The target is a DUF1573 domain-containing protein from an unclassified Desulfobacter, and the sequence used here may be just one domain of it. The site is a stretch of beta strands and nearby loops, where aromatic and aliphatic side chains lie among positively charged ones.

Target sequence: MVKIHTNDPVSRVVTVSMSGLVRELARIEPKLISLEGKAGTAVTAQVKIFPVAVPDFNITDTTAKDGKHIDFSLEKQKEGAKPVFLLTVRNKKESPDRFFDIIIMTTDTTPKREIRVRVFGNILP

The binder is a 125-residue nanobody that starts as: DVQLVESGGGLVQPGGSLRLSCAASGFTFSTYLMGWFRQAPGKEREFIGAIDSGDGKTYYAVSEKGRFTISRDNSKNTLYLQMNSLRPEDTAVYYCAAVKFNLDYYGDEEYYLYWGQGTLVTVSS

In silico complex, binder last:
Amino acid sequence: MVKIHTNDPVSRVVTVSMSGLVRELARIEPKLISLEGKAGTAVTAQVKIFPVAVPDFNITDTTAKDGKHIDFSLEKQKEGAKPVFLLTVRNKKESPDRFFDIIIMTTDTTPKREIRVRVFGNILP
Amino acid sequence: DVQLVESGGGLVQPGGSLRLSCAASGFTFSTYLMGWFRQAPGKEREFIGAIDSGDGKTYYAVSEKGRFTISRDNSKNTLYLQMNSLRPEDTAVYYCAAVKFNLDYYGDEEYYLYWGQGTLVTVSS
């Protein structure tokens, strides 16, 4: 197995670039957030984030790149000994709109790395 | 099982022409917005242009005026990039990308859901 992010100083070596292999921190299911529904109603969607990096990491901060159209929350759960994160995203505007945003989750890996989830909105009249 | 596979790259002399292809599978090609990006050695990936799923309207980065033409053939699930009057500074890995949402974010690489592995174009005398 190619070990890309074992911890602290070794991780900073950026072994990823040298091998041409990009190592993902987590598997995201579904891969994106799609908010579809009628304006003025509750429009929400969720994704599960399954950490795949070793050692296990925590998500220490969650933000939206734009933030104008959505609210979100992150809940940490467990499946056996490993954490699983549930990201819930909600449309916060009451008018029809179509938009794109990104939820950015900062991890406590060394160096700090991010998990980014695309959000597409299609809020109908 | 989405795949995008670029082809047509290679060595070409300055002033020459090259046509790149991007073969798509695993999704309904005709409903996707398609884009071309490139990454020169030591530089960040940059947007070249995009082609809409609907009427096939094209959008180009200002820097690529008049030398590059994007087209698509929905019957063959294939995206094309015709490059003319090539210069050494066009040397890069060229990537195609796809997103099913047809919004005004086509110049933002994070907007795109699927990416090919790239094809190398070298312009050298």
């Amino acid at each position: 197995m190619v070990k890309i992010h074992t911890n602290d100083p070794v991780s900073r070596v950026v072994t990823v670039s040298m091998s041409g292999l990009v190592r993902e921190l987590a598997r995201i299911e579904p891969k994106l957030i799609s908010l579809e529904g009628k304006a003025g109603t509750a429009v929400t969607a969720q994704v599960k984030i399954f950490p795949v990096a070793v050692p296990d990491f925590n998500i220490t901060d969650t933000t939206a790149k734009d933030g104008k159209h959505i609210d979100f929350s992150l809940e940490k759960q467990k499946e056996g000994a490993k954490p699983v994160f549930l990201l819930t995203v909600r449309n916060k505007k009451e008018s029809p709109d179509r938009f794109f945003d990104i939820i950015i989750m900062t991890t406590d890996t060394t160096p700090k790395r991010e998990i980014r989830v695309r959000v597409f909105g299609n809020i109908l009249p | 099982d989405v795949q995008l596979v670029e082809s047509g790259g290679g060595l070409v002399q300055p002033g020459g022409s090259l046509r790149l292809s991007c073969a798509a599978s695993g999704f309904t090609f005709s409903t996707y917005l398609m884009g071309w990006f490139r990454q020169a050695p030591g530089k960040e990936r940059e947007f070249i242009g995009a082609i809409d799923s609907g009427d096939g309207k094209t959008y180009y980065a200002v820097s690529e005026k008049g030398r590059f033409t994007i087209s698509r053939d929905n019957s063959k699930n294939t995206l094309y990039l015709q490059m003319n009057s090539l210069r050494p500074e066009d040397t890069a890995v060229y990537y195609c990308a796809a997103v099913k949402f047809n919004l005004d974010y086509y110049g933002d690489e994070e907007y795109y859901l699927y990416w090919g592995q790239g094809t190398l174009v070298t312009v050298s005398s």

Residues are numbered sequentially along each chain, not by an antibody scheme. All structures and changes in binding described here are computed, and none has been checked by measurement.

The starting nanobody meets the target through its CDR3 loop, where every replacement below sits. Each candidate is built from the best design so far, the incumbent, and compared with it.

The first candidate is Phe101Trp, at a position where the binder's ring rests on target Phe120. Against the starting design, the advantage in predicted binding goes to the candidate, which becomes the incumbent. The pose shifts, and the tryptophan keeps the same partner. Its larger ring probably covers more of that hydrophobic surface.

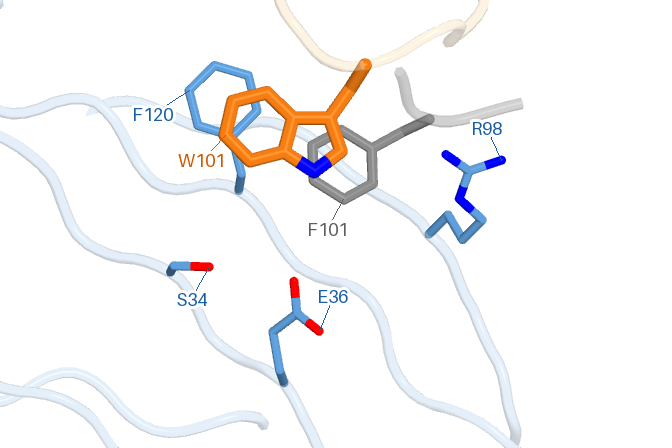
Phe101Trp near target Ser34, Arg98 and Phe120, with the old side chain gray, the new one orange and target residues blue. These views use one predicted model apiece and draw its polar contacts as dashes; the text follows the consensus of the predictions, so the two can differ.

Next comes Asn102Thr + Tyr114Leu. The asparagine only grazes target Arg98, as the tyrosine does target Asn7. Introducing the pair raises predicted affinity, and both are carried forward. Neither new residue holds a steady contact, but the pose shifts and binder Trp101 now also reaches target Arg98 and Asn122. The benefit may be indirect, and it cannot be assigned to either replacement.

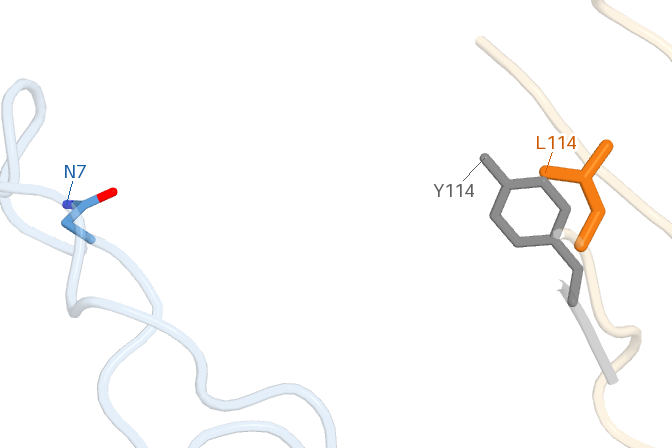
Tyr114Leu beside target Asn7.

Val99Ile + Tyr111Trp enlarges two residues that lie against target Phe120, with the tyrosine also touching Phe100. Introduce them and what you get is a steep decline in predicted binding. The candidate has no reliable pose, so there are no new contacts to read. Crowding around the target's rings is one possible cause.

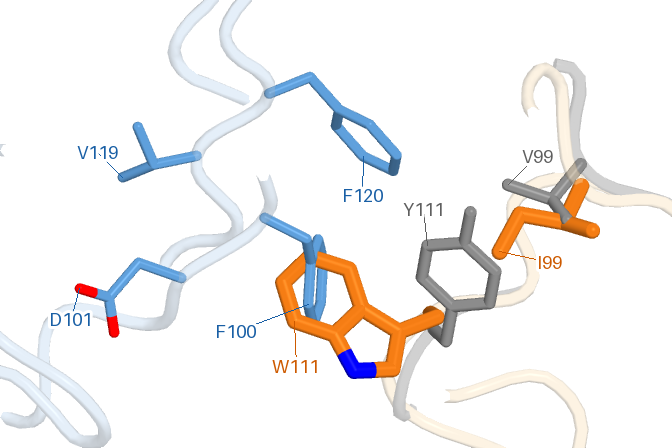
Val99Ile + Tyr111Trp laid onto the incumbent's pose, near target Phe100 and Phe120.

In Trp101Phe + Leu103Pro, the outgoing tryptophan touches target Arg98, Phe120 and Asn122, and the leucine touches Arg98, Phe99 and Phe100. On predicted binding, the incumbent wins by a wide margin. No dependable complex emerges. Phenylalanine has already ranked below tryptophan at 101, and proline may add to the cost by constraining the loop's backbone.

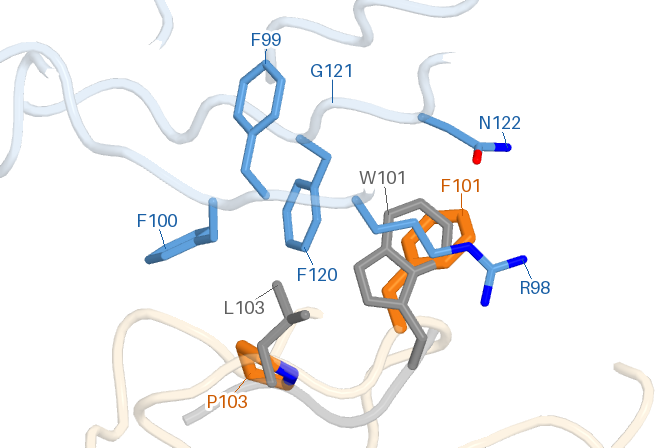
Trp101Phe + Leu103Pro on the incumbent's pose, with target Arg98, Phe99, Phe100 and Phe120.

Leu103Ile + Leu113Phe changes the same leucine along with another that sits on target Phe120. Introducing these sharply lowers expected affinity and leaves the binder's placement uncertain. Both positions stay hydrophobic, so shape is the likelier problem, at one or both.

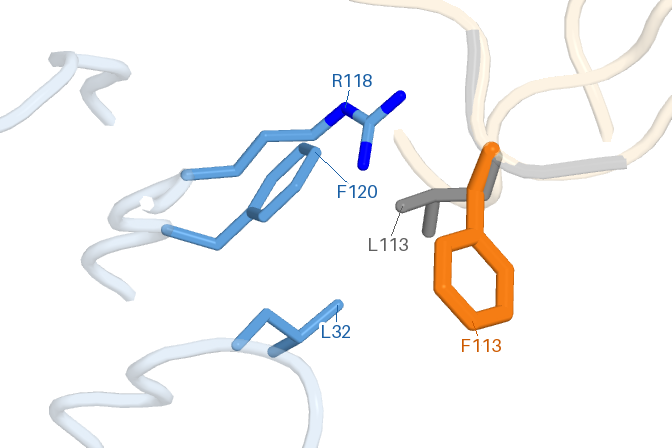
Leu113Phe on the incumbent's pose, beside target Leu32, Arg118 and Phe120.

Thr102Asn + Leu103Phe replaces a threonine with no steady partner and the leucine lying across target Arg98, Phe99 and Phe100. Make these changes and predicted binding improves, giving a new incumbent. In a shifted pose, binder Asn102 forms a backbone hydrogen bond with target Arg98, while Phe103 lies against target Arg98, Phe99 and Gly121.

Elsewhere, binder Trp101 trades target Arg98 and Asn122 for Leu32, Tyr105 gains target Phe99, and Leu113 gains target Arg118. Binder Asp108 loses its salt bridge to target Lys65. A flat ring at 103 plausibly suits its arginine and phenylalanine neighbors, though the two replacements share the credit.

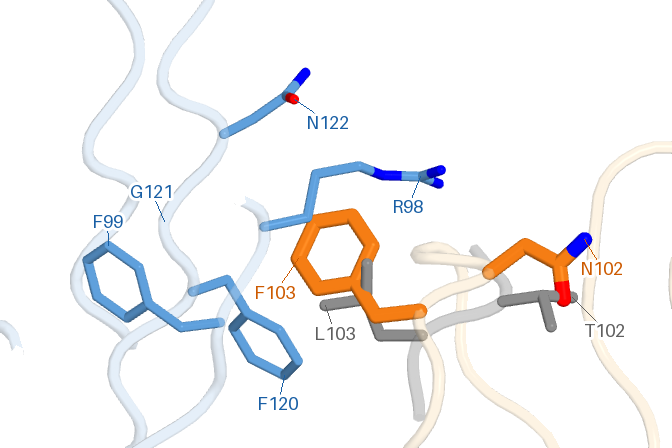
Thr102Asn + Leu103Phe with the old binder laid onto the new pose, near target Arg98, Phe99 and Gly121.

Now consider Glu110Phe + Tyr111Ile. The glutamate forms salt bridges with target Lys65 and Arg116, touches Pro9, Val10 and Ile102, and makes a backbone hydrogen bond with Arg118. The tyrosine contacts target Phe100 and Phe120. Candidate versus incumbent, predicted binding strongly favors the incumbent.

The nanobody is modelled in a different pose, with Phe110 on target Lys3 and His5. Binder Ile111 touches target Val2 and Val22 and pairs its backbone with those of Lys3 and His5. Losing charge pairing and an aromatic ring together probably undermines the original fit.

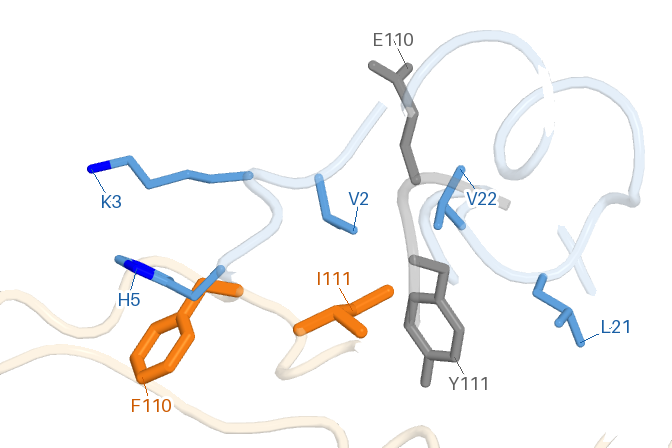
Glu110Phe + Tyr111Ile with the old binder laid onto the new pose, near target Val2, Lys3, His5 and Val22.

Tyr105Leu + Glu110Trp replaces that glutamate and a tyrosine that rests on target Phe99 and Phe100, hydrogen bonding to the latter's backbone. Introducing the pair greatly reduces predicted affinity. No trustworthy pose results, and the loss of either the tyrosine's contacts or the salt bridges could be responsible.

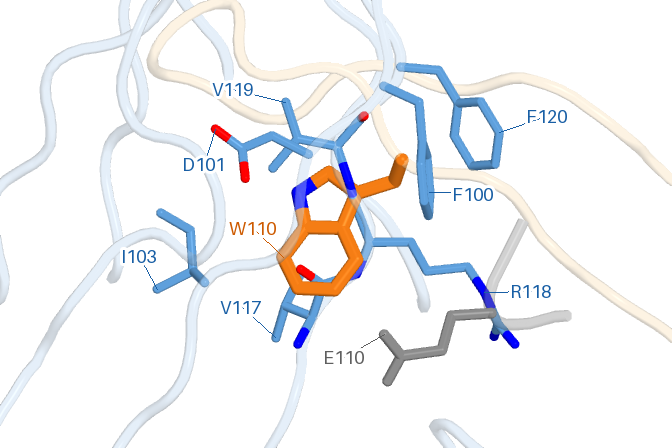
Glu110Trp on the incumbent's pose, near target Phe100, Arg118 and Phe120.

Glu110Arg, on its own, reverses the charge facing target Lys65 and Arg116. Introduce it and you get a large drop in computed binding, with no well-defined complex. Repulsion is a natural explanation, and the missing negative charge is common to every replacement tried here.

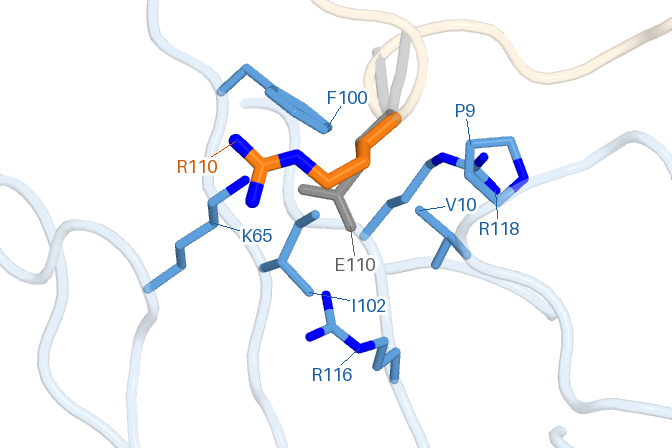
Glu110Arg on the incumbent's pose, with target Lys65, Arg116 and Arg118.

Trp101Met puts a flexible chain in place of the ring touching target Leu32 and Phe120. The predicted binding comparison goes heavily to the incumbent. Methionine keeps Phe120 but loses Leu32. Since phenylalanine also trails tryptophan, this position seems to need breadth as well as hydrophobicity.

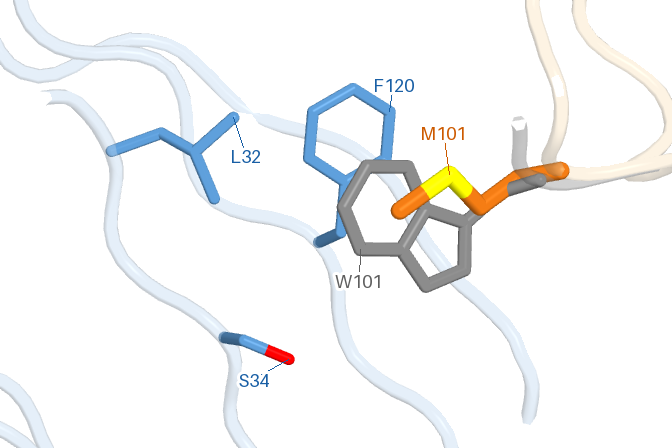
Trp101Met beside target Leu32, Ser34 and Phe120.

Tyr111Pro exchanges the ring that meets target Phe100 and Phe120. Introducing it lowers modelled affinity substantially, and no clear pose emerges. Proline gives up the aromatic surface and may also distort the flanking binder residues, Glu110 and Tyr112, which both make backbone hydrogen bonds with target Arg118.

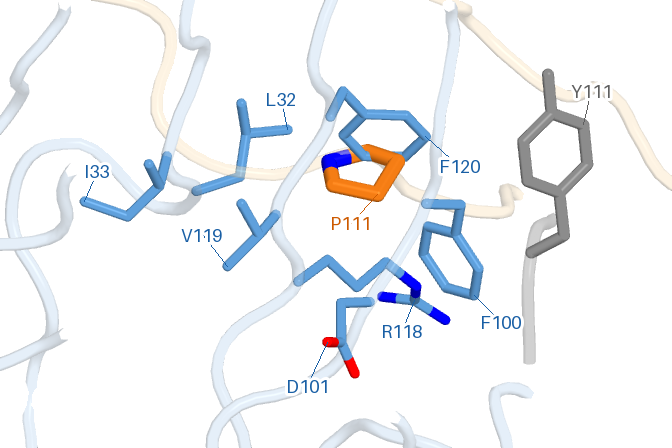
Tyr111Pro on the incumbent's pose, near target Phe100, Arg118 and Phe120.

Val99Leu adds one carbon to a side chain that touches target Phe120. Make this replacement and predicted binding falls a long way. Without a reliable pose, contacts cannot explain it. A tight space would fit both this result and the earlier candidate carrying isoleucine here.

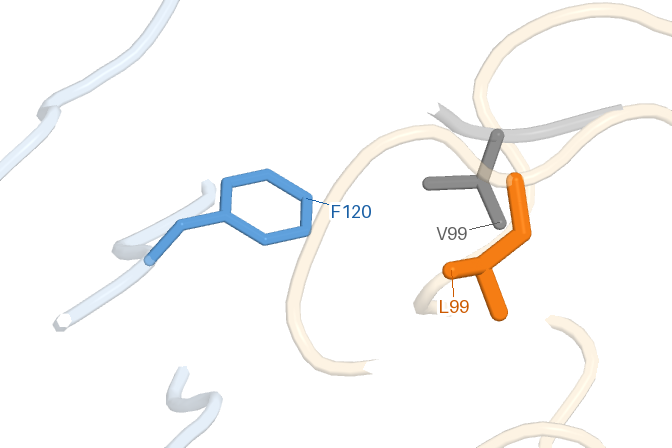
Val99Leu on the incumbent's pose, next to target Phe120.

Phe103His offers a smaller, more polar ring where phenylalanine meets target Arg98, Phe99 and Gly121. Against the incumbent, it comes out far behind in predicted binding. Histidine hydrogen bonds to the backbone of Arg98 but loses the packing, and binder Asn102 loses its own bond to that arginine. Binder Trp101 and Leu113 leave target Leu32, the tryptophan returning to Arg98 and Asn122, and binder Asp108 regains its salt bridge. These gains apparently cannot replace a well-seated hydrophobic ring.

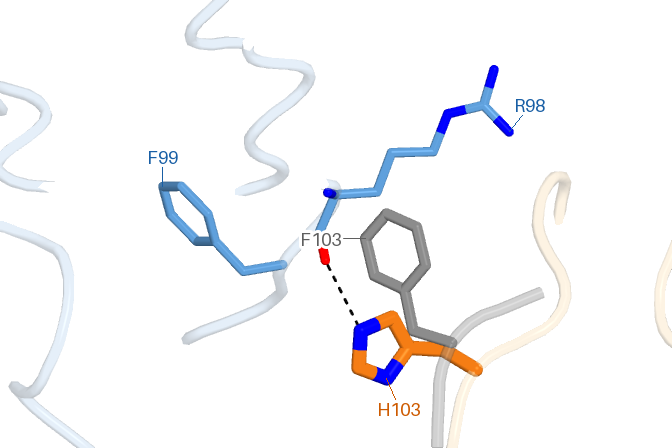
Phe103His with the old binder laid onto the new pose, beside target Arg98 and Phe99.

Phe103Ala + Leu113Asp trims that same ring and puts a charge where leucine touches target Leu32, Arg118 and Phe120. Introducing both cuts expected affinity severely. In the shifted pose, Ala103 touches only target Arg98, and Asp113 keeps only target Arg118, now with a salt bridge. Binder Asp108 again pairs with target Lys65, but Trp101 loses target Leu32, and Glu110 and Tyr112 lose their backbone hydrogen bonds. The added salt bridges seem a poor trade.

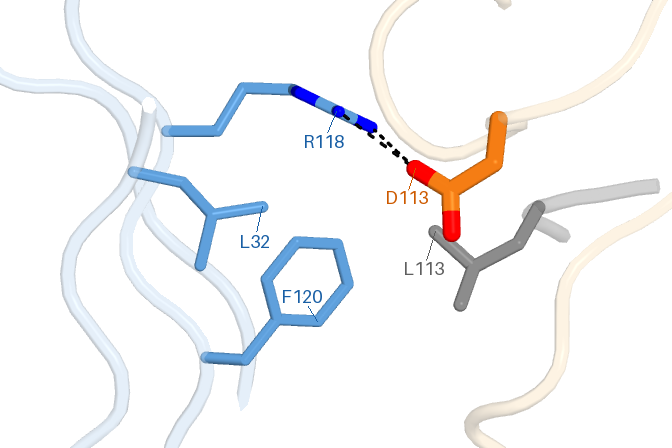
Leu113Asp among target Leu32, Arg118 and Phe120.

Tyr105Lys replaces the ring lying on target Phe99 and Phe100, which also hydrogen bonds to the Phe100 backbone. Introduce it and the result is a major decline in predicted binding, with the pose unresolved. Lysine probably covers those rings poorly, and it brings positive charge to an already basic site.

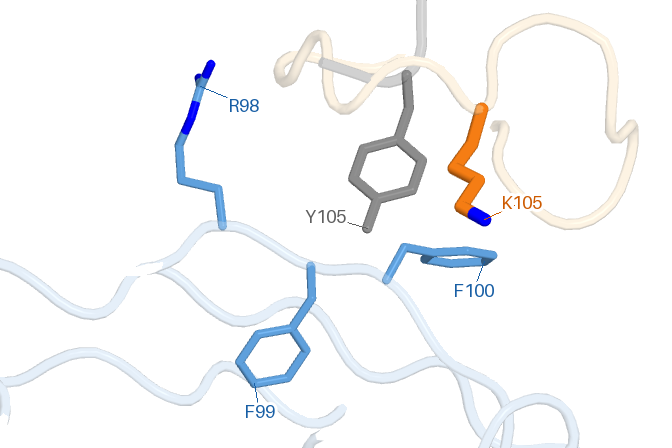
Tyr105Lys near target Arg98, Phe99 and Phe100.

Glu110Tyr + Tyr111Trp changes the glutamate paired with target Lys65 and Arg116, and the tyrosine on target Phe100 and Phe120. In predicted binding, the incumbent holds a large advantage. The candidate cannot be placed with confidence. Lost charge, added bulk or both may be at work.

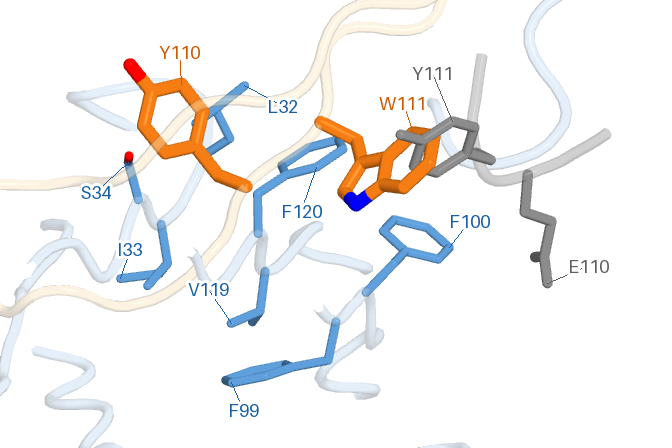
Glu110Tyr + Tyr111Trp on the incumbent's pose, near target Leu32, Phe99, Phe100 and Phe120.

The best design overall is the incumbent produced by Thr102Asn + Leu103Phe. With position 102 back to asparagine, it differs from the start by Phe101Trp + Leu103Phe + Tyr114Leu. Its predicted binding is far better than the start's, and its interface is modelled with confidence.

Final sequence: DVQLVESGGGLVQPGGSLRLSCAASGFTFSTYLMGWFRQAPGKEREFIGAIDSGDGKTYYAVSEKGRFTISRDNSKNTLYLQMNSLRPEDTAVYYCAAVKWNFDYYGDEEYYLLWGQGTLVTVSS

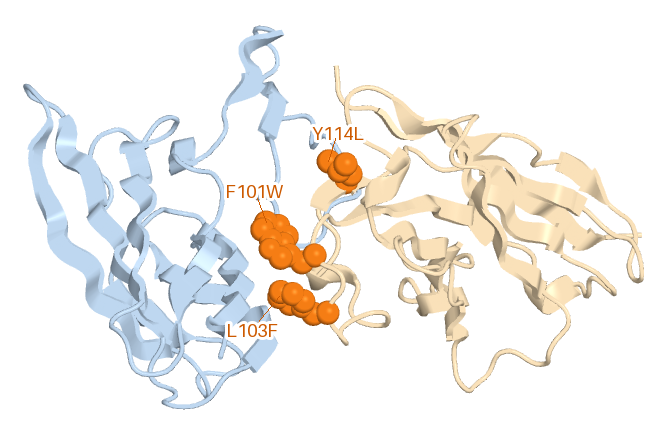
The whole final complex, with the target pale blue, the binder pale orange and side chains that differ from the start as orange spheres.

The predictions favor a binder that covers the target's Leu32, Phe99, Phe100 and Phe120 with closely fitted hydrophobic side chains. On the binder, that means tryptophan at 101, phenylalanine at 103, tyrosines at 105 and 111, and a compact valine at 99. Leucine looks suitable at 113, though it is only varied in pairs. Leu114 also arrives in a pair and makes no steady contact, so its own value is uncertain.

The favored polar anchor is binder Glu110, paired with target Lys65 and Arg116, alongside backbone hydrogen bonds to target Arg98 and Arg118. Binder framework residues, including Trp115, also meet the target loop around Asn7, but their importance is untested. The predictions argue against removing the negative charge at 110, enlarging 99, putting proline at 103 or 111, or giving up hydrophobic packing for an extra hydrogen bond or salt bridge.